# Shaping an antibody against a DUF2188 domain

How does an antibody hold a surface crowded with opposite charges? This site, on a DUF2188 domain-containing protein from Amycolatopsis, mixes acidic and basic loops with strands bearing an exposed phenylalanine. Any polar group buried here gives up water and needs a partner in return.

Target sequence: MAEGDVQTFYSERDGKWKNQVEGRKRASSTSDTKAEAQQAGRELAKNRGVTHVVRKKDGEIAETHDYS

Starting antibody Fv: VH: QVQLQESGPGLVKPSETLSLTCAVSGHSISSGFYWGWIRQPPGRGLEWIGSIFSDGTTYTNPSLKSRATISVDTSKNQFSLKLNSVTAADTAVYYCARLGVVDSSLPYWGQGTLVTVSS VL: DIQLTQSPSFLSASVGDRVTIICRASQGDDYYLAWYQQKPGKAPKLLIYADDFLKSGVPSRFSGSGSGTEFTLTISSLQPEDFATYYCQQANIRSWTFGQGTKVEIK

Predicted complex (target, then binder):
Amino acid sequence: MAEGDVQTFYSERDGKWKNQVEGRKRASSTSDTKAEAQQAGRELAKNRGVTHVVRKKDGEIAETHDYS
Amino acid sequence: QVQLQESGPGLVKPSETLSLTCAVSGHSISSGFYWGWIRQPPGRGLEWIGSIFSDGTTYTNPSLKSRATISVDTSKNQFSLKLNSVTAADTAVYYCARLGVVDSSLPYWGQGTLVTVSS
Amino acid sequence: DIQLTQSPSFLSASVGDRVTIICRASQGDDYYLAWYQQKPGKAPKLLIYADDFLKSGVPSRFSGSGSGTEFTLTISSLQPEDFATYYCQQANIRSWTFGQGTKVEIK
Repeated sequence: MAEGDVQTFYSERDGKWKNQVEGRKRASSTSDTKAEAQQAGRELAKNRGVTHVVRKKDGEIAETHDYS
Repeated sequence: QVQLQESGPGLVKPSETLSLTCAVSGHSISSGFYWGWIRQPPGRGLEWIGSIFSDGTTYTNPSLKSRATISVDTSKNQFSLKLNSVTAADTAVYYCARLGVVDSSLPYWGQGTLVTVSS
Repeated sequence: DIQLTQSPSFLSASVGDRVTIICRASQGDDYYLAWYQQKPGKAPKLLIYADDFLKSGVPSRFSGSGSGTEFTLTISSLQPEDFATYYCQQANIRSWTFGQGTKVEIK
């Protein structure tokens, strides 16, 4: 996984699903559900031409989609 | 539960290569985390050496980049460190670790193994 | 690259004291900060991550605060088992940077 890729993950600290561009501290979006966050993350990765990584709550990668 | 165990020679001669392997159990090395090496000279602070992803992508502390090579063997669920041209300054406890993911997943540390560089 | 400087490097305090350790980063806050406790002969133990979030199972007398370039670990009432060296760390998914450590001794 590389800098600039989009991650969809669950934040234990904030109790929210987040999308984050790797290399940035602030999330690009937050959502209450995985499904909402995953959809937003997919669109962000497509628009950026990068890989979209979707993680389970335990941090393991569940899905990887390359839009480059 | 993720468990990490360092292994390798406890004594290495000056100018030779230090080689360590971390065996990962209870968890796949291909699960989507970076895997790292950290060292601590006796009585001194912690120093991150470098990290590797299951596809071979690596990041290395600039202070060690010319001497350190990190590799991964996904079939054995292991990753390794080689440190070239060692001196007494490379004597340390070496830890392997699974790095965390943002504010989502916690890091896990091995127990550490002492490597002494001595004639 | 980011350098983390802790102050003090060494302190001695009595049981019950409020203890404060400061971690300063050389650059802006691009990564999350964590605090570790390490006792002799053992691997570091995570206390606080994501700047100020207390790890489950860690006593509530430990707290973290701060943002930007300055972060603080506080022990509200020092206990004998808190004798240890404390490290701050900035981390992302692929790389770590540690402060030089603060050794805490109990009088």

Every structure and binding effect below comes from computation, and none was measured. H: and L: mark the antibody's heavy and light chains, each numbered sequentially; unprefixed residues are the target's. Each variant is built on the best design so far, the incumbent, and compared with it.

## Variant 1

L:Y32, in CDR-L1, lies against K25. What is the predicted net effect of L:Y32→F on binding?

A gain, and this becomes the incumbent. Phenylalanine keeps the same contact, suggesting that the ring matters more than the hydroxyl, though the contacts do not explain the improvement.

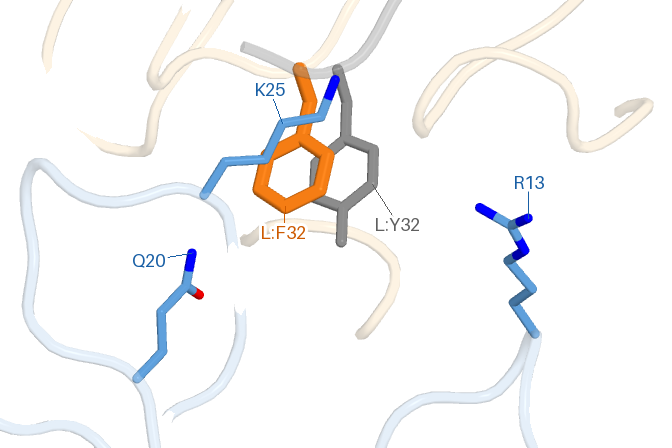
L:Y32→F near R13, Q20 and K25, with the old side chain gray, the new one orange and target residues blue. Dashes in these pictures mark polar contacts in a single prediction; the discussion ignores those that don't recur across predictions.

## Variant 2

H:S104 in CDR-H3 touches F9 and hydrogen-bonds to the Y10 backbone; L:I93 in CDR-L3 rests on M1 and E22. Suppose H:S104→V and L:I93→F are introduced. What happens?

Predicted binding weakens. Valine keeps F9 but loses the hydrogen bond. Phenylalanine adds A2 and E3, while L:R94 loses its salt bridge to E22. The extra packing apparently cannot repay the polar losses.

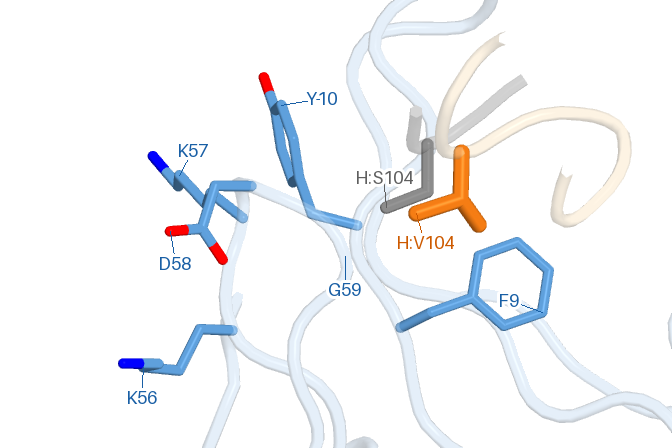
H:S104→V near F9, Y10, D58 and G59.

## Variant 3

H:S31 meets E60 and the I61 backbone, H:F53 grazes M1 and I61, H:D103 engages S11 and R13, and L:D30 lies along G23 to K25. Do H:S31→T, H:F53→I, H:D103→T and L:D30→N strengthen or weaken the grip?

They weaken it greatly in the prediction, which finds no reliable pose. Three replacements introduce branching near the backbone and two acids disappear, but no single cause can be identified.

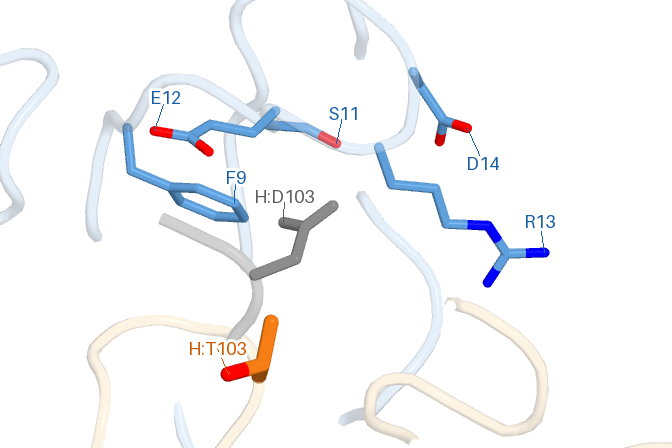
H:D103→T, laid onto the incumbent's pose, near S11, E12 and R13.

## Variant 4

H:F33 covers G59 and E60. In CDR-H3, H:V102 and H:S104 touch F9, and H:D103 bonds to S11. Do H:F33→I, H:V102→F, H:D103→Y and H:S104→Q make a poorer binder?

Yes, a far poorer one is predicted. H:F102 adds Q20 and H:Y103 keeps the S11 bond, but H:I33 and H:Q104 hardly reach the target. The pose moves and CDR-L3 loses contacts, perhaps because three enlarged neighbors crowd CDR-H3.

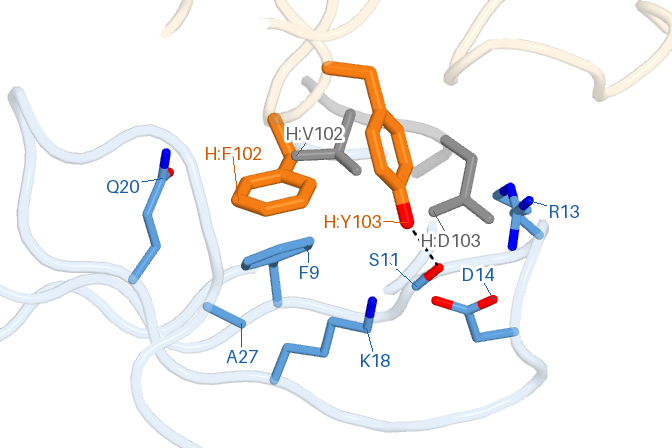
H:D103→Y and H:V102→F near F9, S11, R13 and Q20, with the old binder laid onto the new pose.

## Variant 5

H:Y34 bonds to the M1 backbone, H:D55 brushes M1, H:D103 engages S11 and R13, and L:D51 pairs with K25. With H:Y34→D, H:D55→Y, H:D103→T and L:D51→T, binding stays about equal: true or false?

False; it is predicted to worsen. H:Y55 settles on M1 and A2, but the other three lose steady contact and the pose shifts. One new packing patch probably cannot replace several polar anchors.

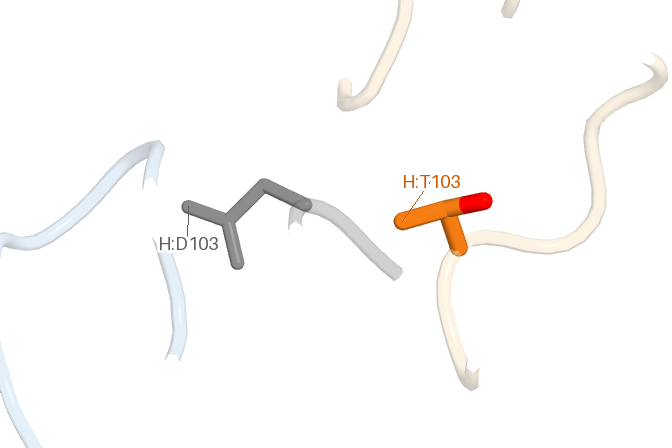
H:D103→T, with the old binder laid onto the new pose and no target residue close enough to draw.

## Variant 6

L:D51, in CDR-L2, forms a salt bridge with K25. What is the net effect of L:D51→Q alone?

A predicted loss. Glutamine hydrogen-bonds to R13 instead, and L:Y31 and L:F32 also let go of K25. The acid seems to hold that lysine where CDR-L1 can reach it.

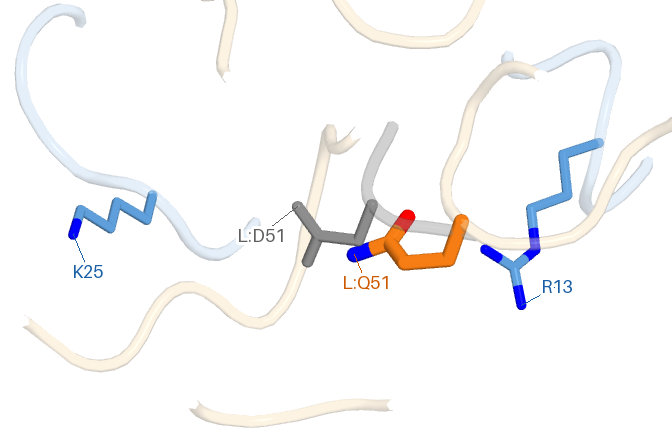
L:D51→Q near R13 and K25.

## Variant 7

H:V102 sits on F9, while L:D30 touches G23 and R24 and bonds to the K25 backbone. Suppose we make H:V102→Y and L:D30→A. How does binding respond?

It is predicted to improve, and both replacements carry forward. Tyrosine spans F9 and Q20 and bonds to the K25 backbone, which may compensate for alanine's faint contact with K25. The pose shifts: L:I93 gains A2 and E3, while H:D103 releases S11 and R13.

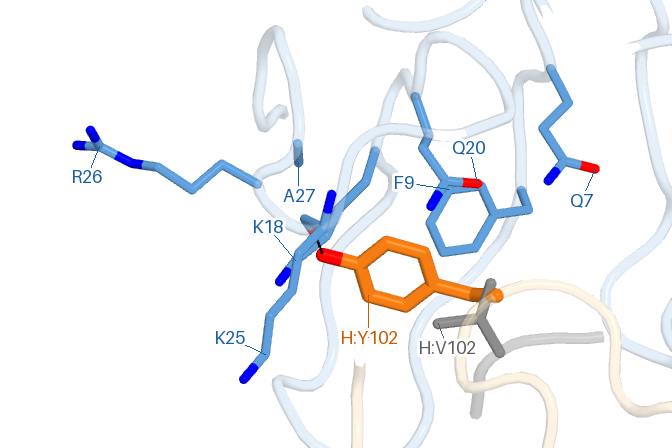
H:V102→Y near F9, Q20 and K25.

## Variant 8

H:S31 in CDR-H1 touches E60 and pairs backbones with I61; L:F53 in CDR-L2 leans on R13. Do H:S31→L and L:F53→H tighten or loosen the grip?

They loosen the modelled grip. Those contacts all survive, and histidine even adds a hydrogen bond to R13, so the contacts leave this loss unexplained.

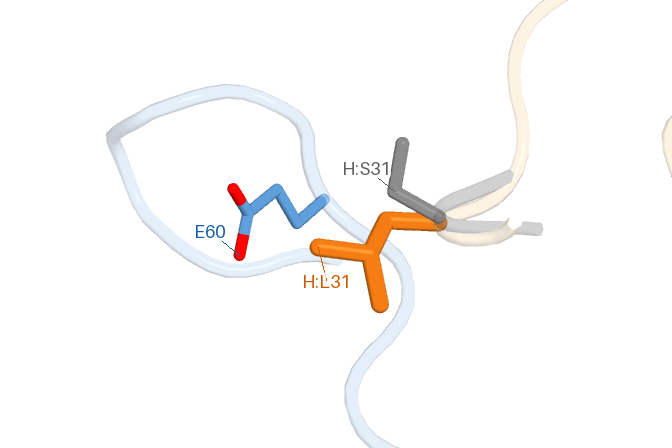
H:S31→L beside E60.

## Variant 9

H:S31 and H:F33 flank E60, H:Y102 spans F9 and Q20, and L:Y31 bonds through its backbone to K25. Is a variant with H:S31→I, H:F33→G, H:Y102→T and L:Y31→V a poorer binder?

Yes, much poorer by prediction, with no dependable pose. Removing three aromatic rings plausibly strips away too much packing surface.

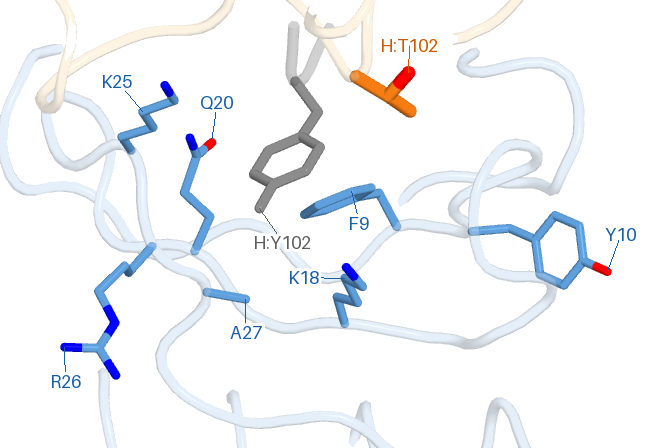
H:Y102→T, laid onto the incumbent's pose, near F9, Q20 and K25.

## Variant 10

H:F53 rests on M1, H:V101 on F9 and R55, L:F53 on R13, and L:I93 on A2, E3 and E22. Is it true that H:F53→E, H:V101→Q, L:F53→Q and L:I93→N leave binding about equal?

No; predicted binding falls sharply, and the pose is uncertain. All four turn nonpolar side chains polar, suggesting that even this charged surface needs hydrophobic packing.

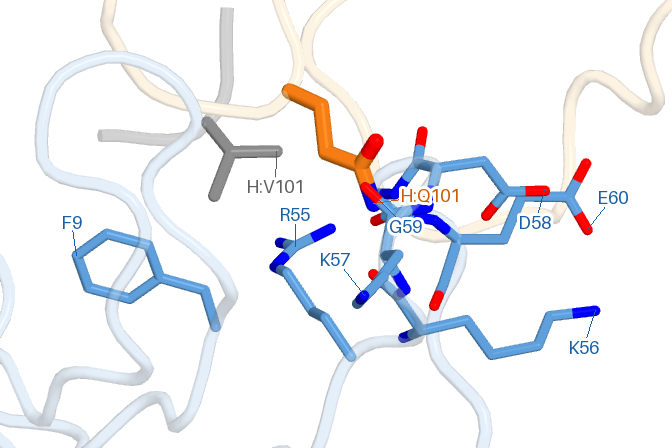
H:V101→Q, laid onto the incumbent's pose, near F9, R55 and G59.

## Variant 11

H:S54 makes no lasting contact, H:Y102 covers F9 and Q20, L:F32 meets K25, and L:I93 touches A2, E3 and E22. What is the net effect of H:S54→D, H:Y102→V, L:F32→V and L:I93→S?

A large predicted loss. H:D54 finds no partner, H:V102 only skims F9 and Q20, L:V32 keeps K25, and L:S93 bonds to E22. In the shifted pose, H:D103 regains contacts while L:D29 loses its K25 salt bridge. The smaller side chains probably underfill the interface.

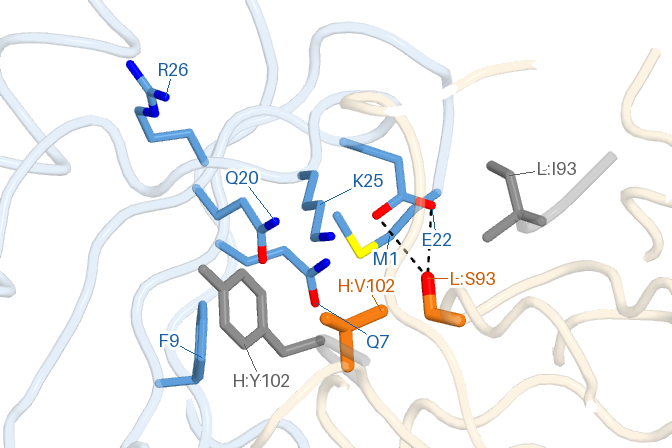
H:Y102→V and L:I93→S near F9, Q20, E22 and K25.

## Variant 12

H:F53 in CDR-H2 touches M1, and L:F53 touches R13. Suppose both grow, through H:F53→W and L:F53→W. What follows?

Little change in predicted binding, so the incumbent stays. Both contacts persist and H:W53 adds I61. There seems to be room for larger rings, but no net reward.

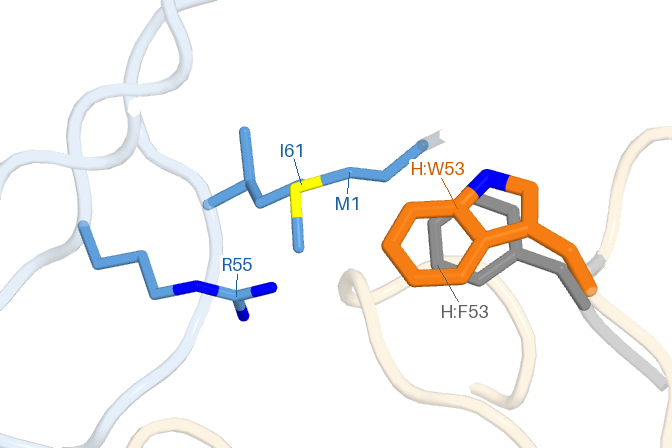
H:F53→W near M1, R55 and I61.

## Variant 13

In CDR-H1, H:H27 bonds to E60, the H:G32 backbone to R55, and H:Y34 to the M1 backbone. L:I93 touches A2, E3 and E22. Do H:H27→K, H:G32→Y, H:Y34→M and L:I93→N help or harm the grip?

They harm it badly in the model, leaving no trustworthy pose. Methionine cannot reproduce tyrosine's hydroxyl bond, and replacing glycine may distort the loop, though neither is tested alone.

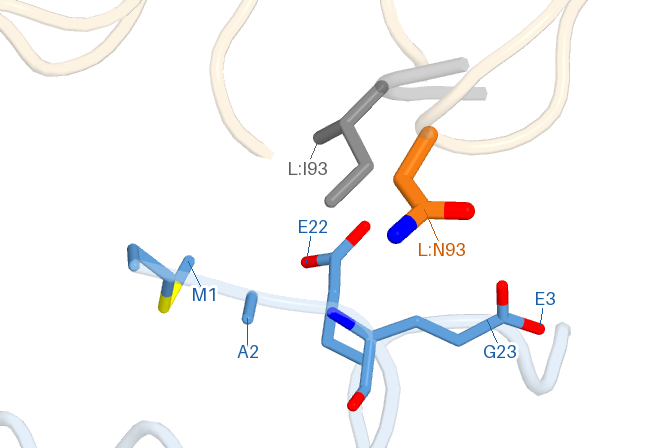
L:I93→N, laid onto the incumbent's pose, near A2, E3 and E22.

## Variant 14

H:S31, H:Y34 and H:Y102 bond to the backbone at I61, M1 and K25 respectively, and L:I93 lies against E3 and E22. Do H:S31→Q, H:Y34→H, H:Y102→F and L:I93→R give a poorer binder?

Yes, predicted binding is far worse, and no convincing pose emerges. Two tyrosine hydroxyls are gone, and arginine's charge apparently fails to make up for the other changes.

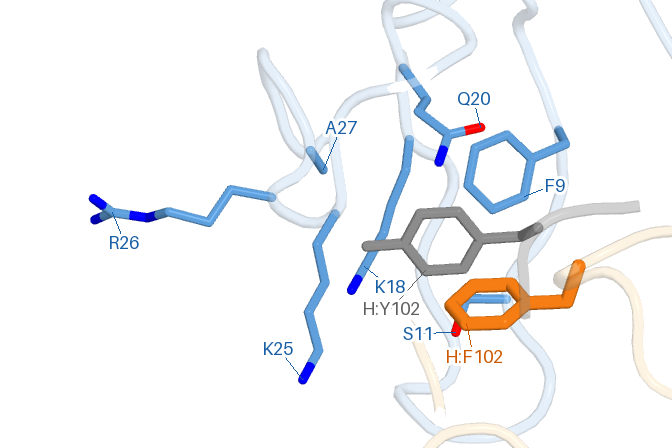
H:Y102→F, laid onto the incumbent's pose, near F9, Q20 and K25.

## Variant 15

H:S31 and H:G32 make backbone bonds to I61 and R55, H:Y102 covers F9 and Q20, and L:D52 pairs with R13. True or false: H:S31→K, H:G32→D, H:Y102→L and L:D52→S leave binding much the same?

False; the prediction is far worse, without a credible pose. Losing the glycine, the ring or the salt bridge could each contribute.

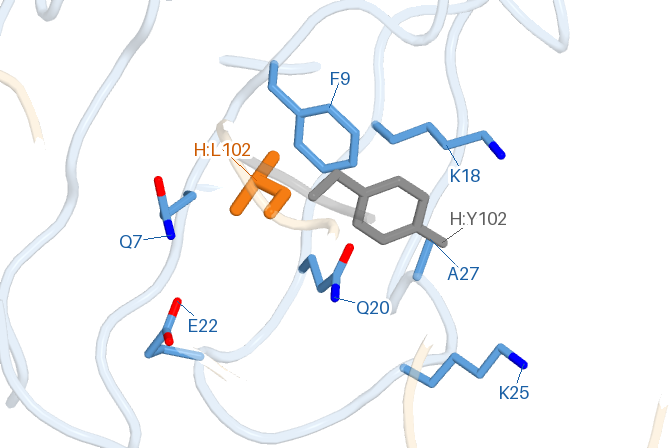
H:Y102→L near F9, Q20 and K25.

## Variant 16

H:Y102 packs against F9 and Q20 and bonds to the K25 backbone. What is the net effect of H:Y102→R alone?

A loss in predicted binding. Arginine keeps F9 and Q20, pairs with E22 and bonds to the R24 backbone, while L:I93 loses E3. The new salt bridge may not cover the cost of dehydrating a charge and giving up the ring.

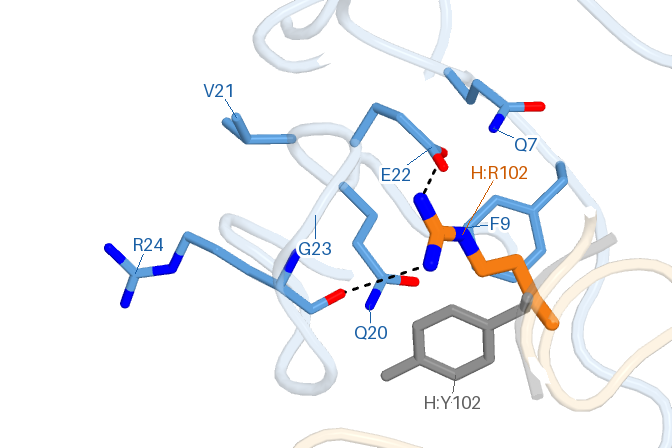
H:Y102→R near F9, Q20, E22 and R24.

## Variant 17

L:F32 meets K25 and L:I93 touches A2, E3 and E22; H:P107 and L:S95 have no steady target contact. Suppose we introduce H:P107→K, L:F32→W, L:I93→V and L:S95→V. What happens to binding?

It is predicted to improve, and all four are kept. L:W32 stays on K25, L:V93 retains only E22, and the other two still lack steady contact. H:D55, H:T57 and H:Y59 now engage M1, A2 and E3, although H:H27 loses its E60 hydrogen bond and H:Y102 loses its Q20 packing and K25 bond. The smaller valine may give CDR-H2 access to the target's N-terminus, but credit cannot be divided.

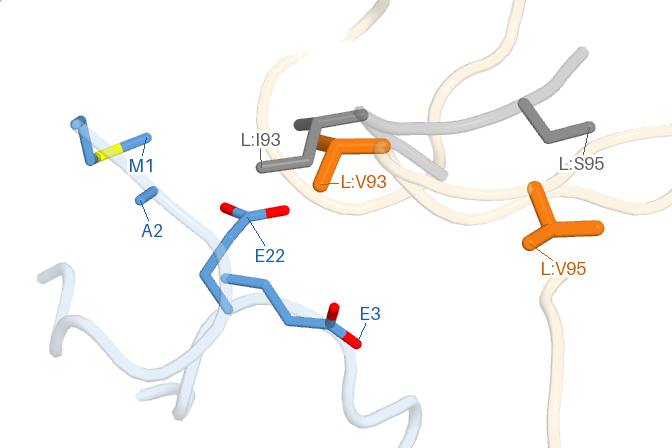
L:I93→V and L:S95→V near M1, A2, E3 and E22.

## What this target wants

Variant 17 is the best design overall, with a confidently modelled interface and far better predicted binding than the start. It carries H:V102→Y, H:P107→K, L:D30→A, L:Y32→W, L:I93→V and L:S95→V.

Its sequences: VH: QVQLQESGPGLVKPSETLSLTCAVSGHSISSGFYWGWIRQPPGRGLEWIGSIFSDGTTYTNPSLKSRATISVDTSKNQFSLKLNSVTAADTAVYYCARLGVYDSSLKYWGQGTLVTVSS VL: DIQLTQSPSFLSASVGDRVTIICRASQGDAYWLAWYQQKPGKAPKLLIYADDFLKSGVPSRFSGSGSGTEFTLTISSLQPEDFATYYCQQANVRVWTFGQGTKVEIK

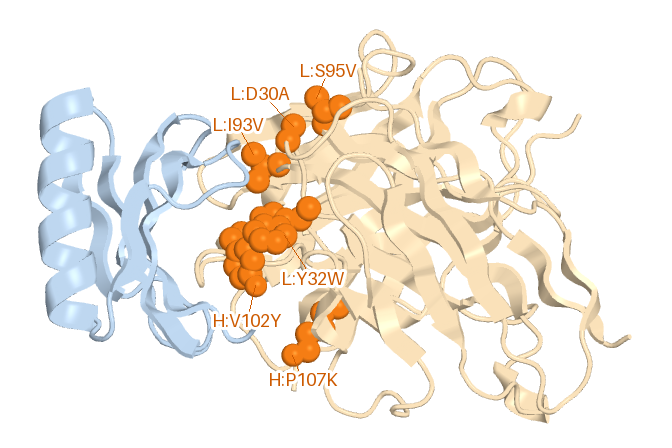
The final complex, with the target pale blue, the binder pale orange and side chains that differ from the start as orange spheres.

The predictions favor nonpolar packing surrounded by matched charges. H:V101 and the ring of H:Y102 cover F9, an aromatic at L:32 meets K25, and a modest aliphatic at L:93 rests on E22. Rings at H:33, H:53 and L:53 lie against E60, M1 and R13. Acids at L:29 and L:51 pair with K25, as L:D52 does with R13 and L:R94 with E3. Small H:S31 and H:G32 supply backbone bonds, while H:Y34 and CDR-H2 hold the N-terminus.

The clearest things to avoid, each predicted to weaken binding alone, are neutralizing L:D51 with glutamine and placing arginine at H:102. Combined replacements also argue, less certainly, against enlarging H:S31 or H:G32, stripping aromatic rings, or making packing positions polar. An added hydrogen bond or salt bridge does not by itself ensure a better prediction.